The starting design is a 94-residue minibinder directed at a CheW-like domain-containing protein from a Gammaproteobacteria bacterium. All structures and changes in binding described here are predicted by computation, and none has been measured.

Target sequence: MSLPESTVYPTLSCMLLPLNGNDVLIPKSIVKEVIYKPNINLLGEEEDWLIGEIDWEDYVIPVISFERLCNQTRLVKSKNIRAVICHVIDNTESFPLYAIEVQSMPRPLILDSRALFNHDGMMNKYSELVSYYVKIGSKELAIPNFQKLEEILLTRAT

Starting binder sequence: SSLKKNFILFIRLMAIMKKPVKSGIKEIPGKGEIIFSDDDIEFVENLYPYLKENKEYITDEVKEEIIEIFKNSGLSEEGIEKLKKILEEIDKEK

Predicted structure:
Amino acid sequence: MSLPESTVYPTLSCMLLPLNGNDVLIPKSIVKEVIYKPNINLLGEEEDWLIGEIDWEDYVIPVISFERLCNQTRLVKSKNIRAVICHVIDNTESFPLYAIEVQSMPRPLILDSRALFNHDGMMNKYSELVSYYVKIGSKELAIPNFQKLEEILLTRAT
Amino acid sequence: SSLKKNFILFIRLMAIMKKPVKSGIKEIPGKGEIIFSDDDIEFVENLYPYLKENKEYITDEVKEEIIEIFKNSGLSEEGIEKLKKILEEIDKEK
Repeated sequence: MSLPESTVYPTLSCMLLPLNGNDVLIPKSIVKEVIYKPNINLLGEEEDWLIGEIDWEDYVIPVISFERLCNQTRLVKSKNIRAVICHVIDNTESFPLYAIEVQSMPRPLILDSRALFNHDGMMNKYSELVSYYVKIGSKELAIPNFQKLEEILLTRAT
Repeated sequence: SSLKKNFILFIRLMAIMKKPVKSGIKEIPGKGEIIFSDDDIEFVENLYPYLKENKEYITDEVKEEIIEIFKNSGLSEEGIEKLKKILEEIDKEK
């Protein structure tokens, strides 16, 4: 067995998702594809967080508004809408996918522990679908509770 | 202290962002092989230098918190046992 790597600052490869409320930070590893101006088959208005569905590579994928699911802000129409297709993290028995609607181009973001040196503290959590709010630079970012998010999506499928 | 809080916060972010995807996730039909799993043991082994550098913050209470964080994020039993061994090794170096 070789000695451990001498990496002093482990890094986290993330994707920043631009929303109307707090931007959201997700693992880059779960992002399957980003679709520019997706052709979303709209669903009814009974669940304003479930925008609709897209057909992607022989799958029908639900498209959600994470900010509406969290009651953070009203949905605003954008000219630059994308759908970020995400892999389900906690469901290992099938290959379910979902997509998050974002207002502009997602951006890669690489974090290490030094990014938190100027952290002023966490804001009070006000949604069970957000595990943490973190301040990175001048931005406050929401970290989803993927377990609860995926539970909601799976429950809908019944 | 804020430095200890930042250390613990980064551990929580690692549990969320580097959570291993189990190898049981199958390839997407029609797309060929897609592998989304990370080895729990390798993840924990790569965590060792960071924990060692921050050993001054790892009291017995914090050690238990770190173990609970990764248990709740779904690290395998093998990964948890490796994590416990690493934390014991760091204790011996204090």

The binder sits on the target mainly through its first helix. Binder residues L9, F10, L13, M14, I16 and M17 cover a largely hydrophobic surface that includes target L12, P27, L116, Y132, V134, I143 and F146. Binder N6, R12 and K18 form hydrogen bonds, and K19 makes a salt bridge with target D90. Beyond this helix, binder I25 rests on target H87, and binder Y50 lies against target P10 and S113. Each candidate is made from the baseline, the best design so far, and compared with it. Mutated positions are always the binder's.

The first candidate changes E to F at position 27, in a loop, and computed binding stays about the same. Neither the glutamate nor the phenylalanine holds a steady contact with the target, so the aromatic ring finds nothing to pack against. The pose shifts, and binder I25 leaves target H87. The baseline stands.

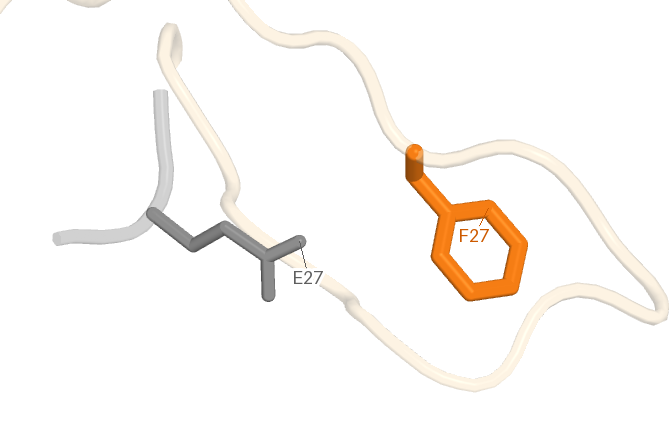
E to F at position 27, with the old binder overlaid on the new pose, the old side chain gray and the new one orange; target residues, blue in the close-ups, are too distant to be drawn here. These views use one predicted model apiece and draw its polar contacts as dashes; some don't hold up in repeat predictions, and the text doesn't count them.

Mutating R to W at position 12, in the first helix, sends computed binding down. The arginine lies against target Y132 and hydrogen-bonds to it, whereas the tryptophan variant cannot be placed on the target with confidence. A bulky, rigid ring probably cannot reproduce the reach and polar tip of arginine. R12 is retained.

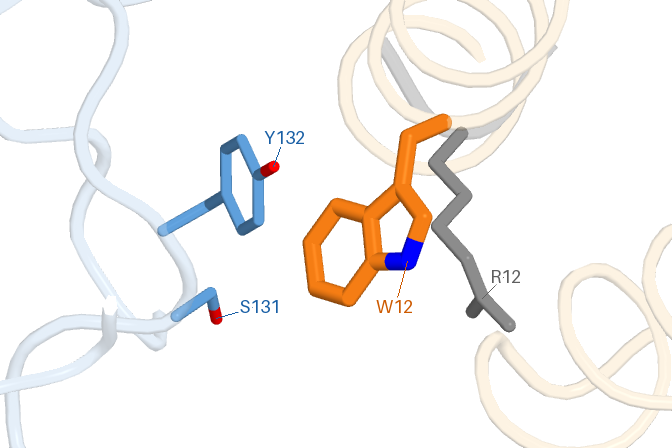
R to W at position 12, beside target S131 and Y132.

With I to V at loop position 25, computed binding is essentially unchanged. Isoleucine reaches target H87, but valine, one carbon shorter, has no lasting contact, and the pose moves. The H87 contact thus seems to contribute little in this design. The mutation is not carried forward.

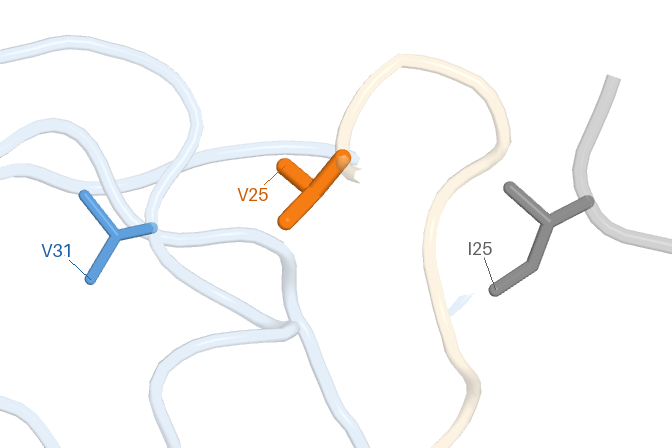
I to V at position 25 near target V31, with the old binder overlaid on the new pose.

The next candidate replaces Y with A at position 50, in the second helix. Computed binding goes down. The tyrosine covers target P10 and S113, and with only a methyl group in its place, no reliable pose emerges. In this baseline the ring may help to hold the second helix against the target. Y50 stays.

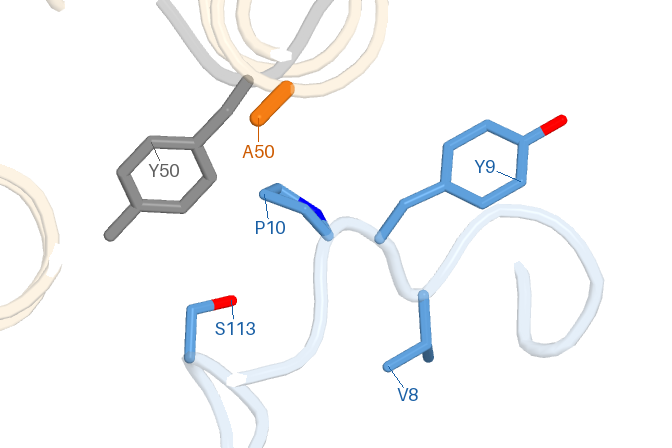
Y to A at position 50, with target V8, Y9, P10 and S113.

Combining F to G at position 10 with I to Y at position 25 lowers computed binding. Binder F10, in the first helix, spans target P10, L12, D112, S113 and L116, while I25 touches H87. The double mutant has no well-defined placement. Glycine removes the whole ring and tends to destabilize helices, which makes it the likelier cause, although the two mutations are not separated. Both are dropped.

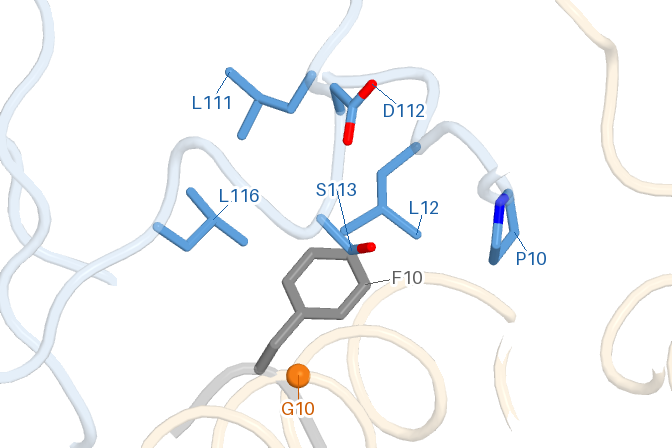
F to G at position 10, among target P10, L12, L111, D112, S113 and L116.

When L becomes F at position 13, computed binding goes down. The leucine sits in the middle of the first helix's binding face, against target L116, V134 and I143, and the phenylalanine version leaves the pose uncertain. Both residues are hydrophobic, so size and shape probably matter: the ring may be too large for the space. The baseline keeps leucine.

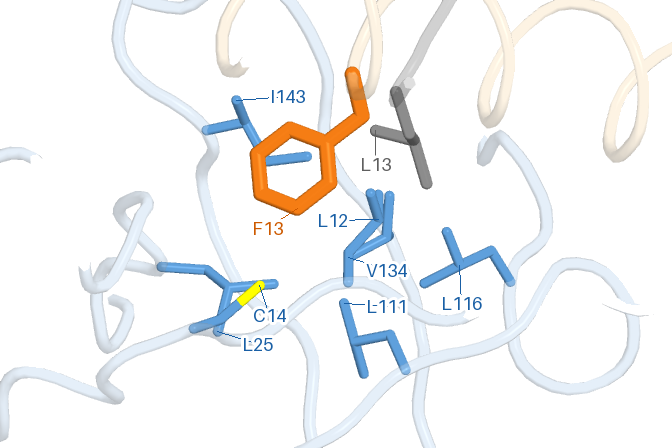
L to F at position 13, surrounded by target L12, C14, L25, L111, L116, V134 and I143.

Changing K to L at position 18, late in the first helix, raises computed binding. The lysine hydrogen-bonds to the backbone of target T11 and leans on target L12, yet the leucine has no steady target contact. Instead the pose shifts, bringing binder N6 onto target F117 and binder P20 onto target I30. The benefit appears indirect, perhaps because giving up the lysine's contacts lets the helix settle differently. This candidate becomes the baseline.

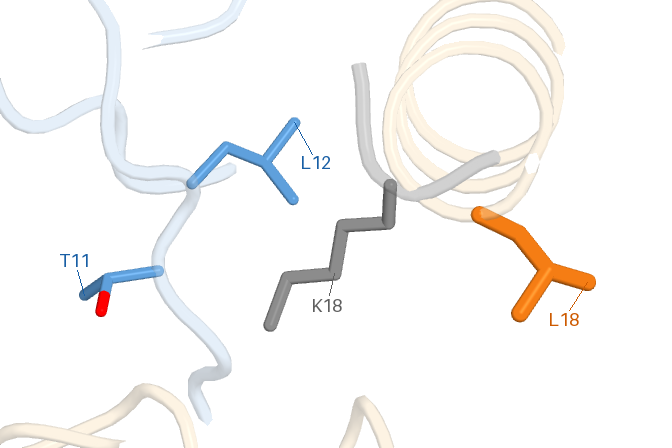
K to L at position 18, next to target T11 and L12.

For L to K at position 9, computed binding goes down sharply. This first-helix leucine fits against target L116, Y132 and V134, and the lysine variant yields no trustworthy complex. Burying a charge among these side chains without a partner is costly, which would account for the size of the loss. L9 is kept.

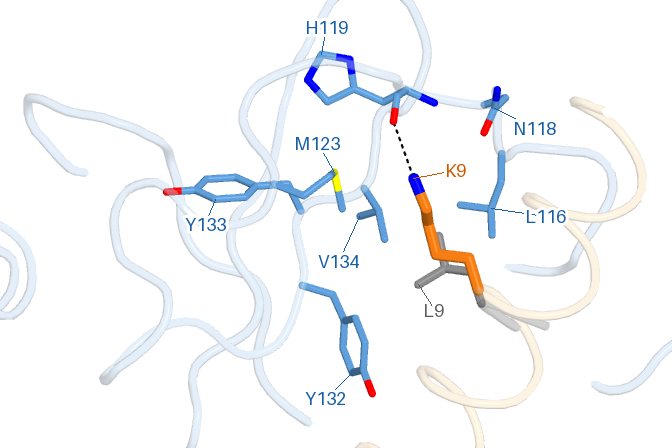
L to K at position 9, with target L116, N118, H119, M123, Y132, Y133 and V134.

A candidate pairing M to L at position 17 with G to S at position 79 shows a fall in computed binding. In the first helix, methionine reaches target L12, S13, C14 and P27, while leucine keeps only L12 and P27. Position 79, in the fourth helix, has no steady target contact as either residue. The shorter, branched leucine probably fills the site less well, though an effect of the serine on the fold cannot be excluded. Neither mutation is adopted.

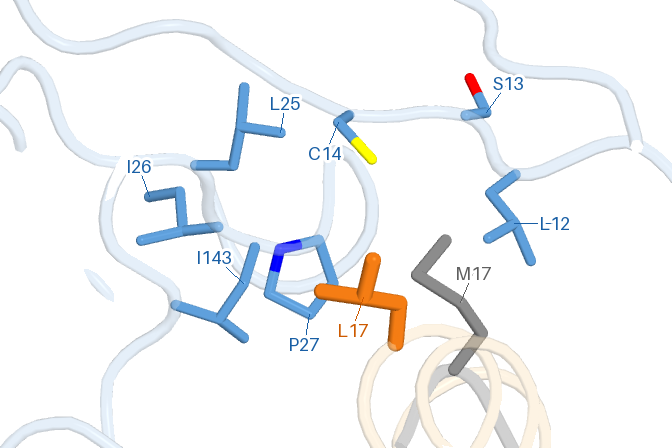
M to L at position 17, with target L12, S13, C14, L25, I26, P27 and I143.

Substituting F with N at position 10 brings computed binding down by a large margin. In the current baseline, the ring contacts target P10, L12, L111, D112, S113 and L116. With asparagine, the binder's placement is unresolved. This single mutation agrees with the earlier glycine variant and suggests that the site needs a large nonpolar side chain. F10 remains.

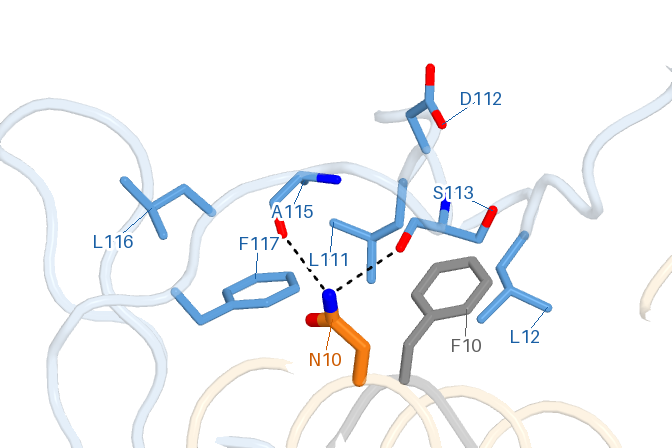
F to N at position 10, with target L12, L111, D112, S113, A115, L116 and F117.

Together, I to V at position 16 and M to E at position 17 cause a steep drop in computed binding. Binder I16 lies on target Y132 and F146, and M17 occupies the site between target L12 and P27. No dependable pose is found for the pair. Valine offers less surface and glutamate puts a charge into a mostly nonpolar site, so either could contribute. The baseline is unchanged.

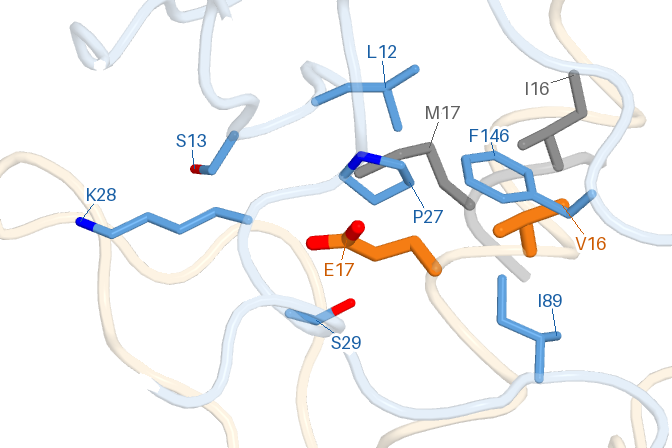
M to E at position 17 and I to V at position 16, with target L12, S13, P27, K28, S29, I89 and F146.

With P to A at position 20 and E to V at position 53, computed binding goes up. In the first helix, proline rests on target P27 and I30, whereas alanine only grazes S29, I30 and I89. In the second helix, a glutamate that brushes target Y9 gives way to a valine seated on target V8.

Other contacts rearrange as well. Binder I16 trades target Y132 for P27, binder L13 loses target I143, binder I25 gains target I30, and binder I34 forms a backbone hydrogen bond with target T11. Alanine may suit the helix better than proline, and valine adds nonpolar contact, but neither can be credited alone. Both enter the baseline.

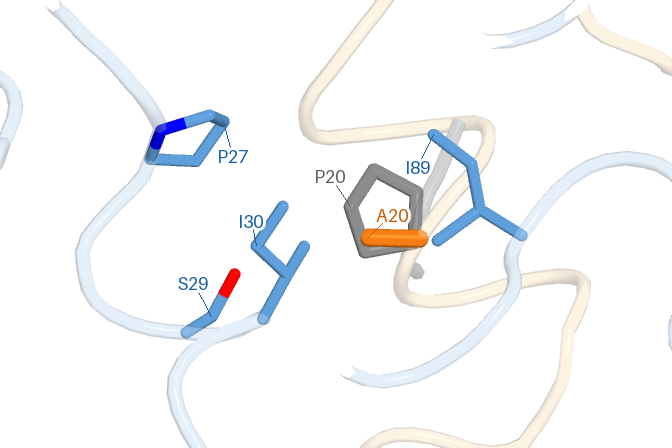
P to A at position 20, with target P27, S29, I30 and I89.

The mutation Y to A at position 50 is now tested on this baseline, and computed binding goes up substantially. Tyrosine contacts target P10 and S113, while alanine keeps only P10. Binder V53 moves from target V8 onto T7 and Y9, and binder N54 gains a hydrogen bond to target S113, although the one between binder E33 and target S13 is lost.

The same mutation was unfavorable in the starting design, which lacked L18, A20 and V53. A plausible reading is that, once V53 offers another foothold, removing the ring lets the second helix sit more snugly. Which of the earlier mutations enables the gain is not established. This candidate is the new baseline.

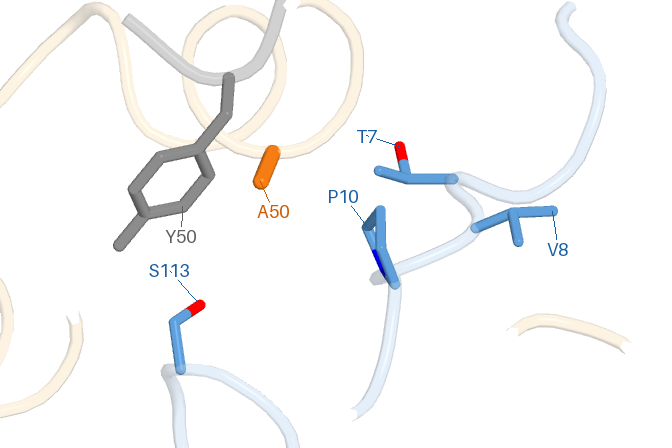
Y to A at position 50, with target T7, V8, P10 and S113.

Replacing R with I at position 12 reduces computed binding. Both side chains lie against target Y132. Binder L13 gains target P27 and I143, and binder M17 gains target S29, but binder I25 loses target I30 and binder I34 loses target L12. Together with the tryptophan result, this suggests that a long, flexible, polar residue suits this position better than a hydrophobic one. Arginine is retained.

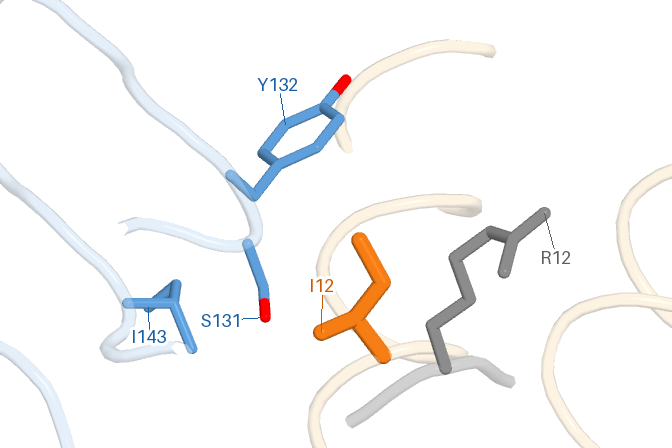
R to I at position 12, with target S131, Y132 and I143.

Computed binding also goes down with F to Y at loop position 36. Either ring contacts target L12. Hydrogen bonds appear from binder R12 to target Y132 and from binder E33 to target S13, while binder M17 loses target L12. The added hydroxyl may disturb the packing around that leucine, but the contacts do not clearly explain the result. F36 is kept.

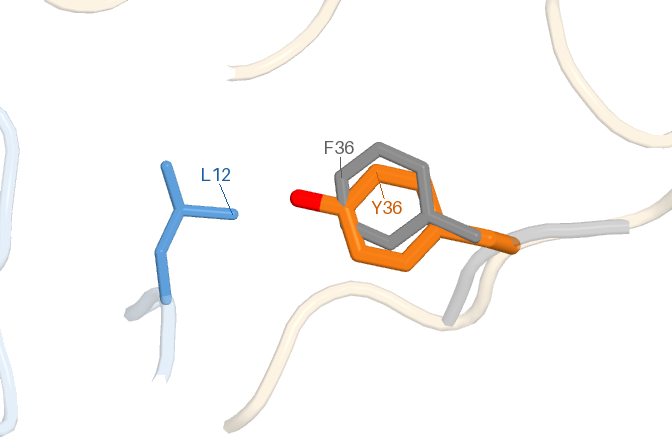
F to Y at position 36, beside target L12.

The best design overall carries four mutations: K to L at position 18, P to A at position 20, Y to A at position 50 and E to V at position 53. Its computed binding is far above that of the starting design, and its interface is predicted with confidence.

Final binder sequence: SSLKKNFILFIRLMAIMLKAVKSGIKEIPGKGEIIFSDDDIEFVENLYPALKVNKEYITDEVKEEIIEIFKNSGLSEEGIEKLKKILEEIDKEK

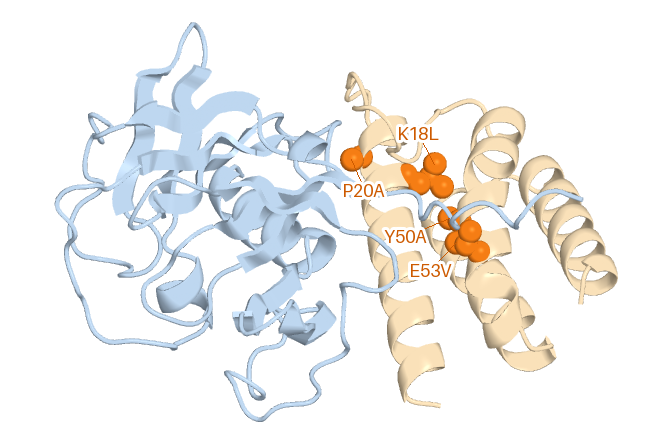
The final complex, with the target pale blue, the binder pale orange and the side chains that differ from the start as orange spheres.

For this target, the predictions favor a helix with a closely fitted hydrophobic face. On the binder, that means leucine at 9 against target L116, Y132 and V134, phenylalanine at 10 against target L12, D112 and S113, and leucine at 13. They also favor keeping I16 and M17 near target P27, although both were varied only alongside another mutation. Arginine is preferred at 12, beside target Y132, and phenylalanine at 36, on target L12. The salt bridge from binder K19 to target D90 and the backbone hydrogen bonds from binder G32 and I34 to target T11 are present in the final model but untested.

At the edges, the predictions favor leucine at 18, alanine at 20 and valine at 53, with alanine at 50 only in that setting, where the second helix meets target T7, Y9, P10 and S113. They argue against charged or small polar residues on the hydrophobic face, extra bulk at 13, hydrophobic replacements at 12 and a hydroxyl on the ring at 36.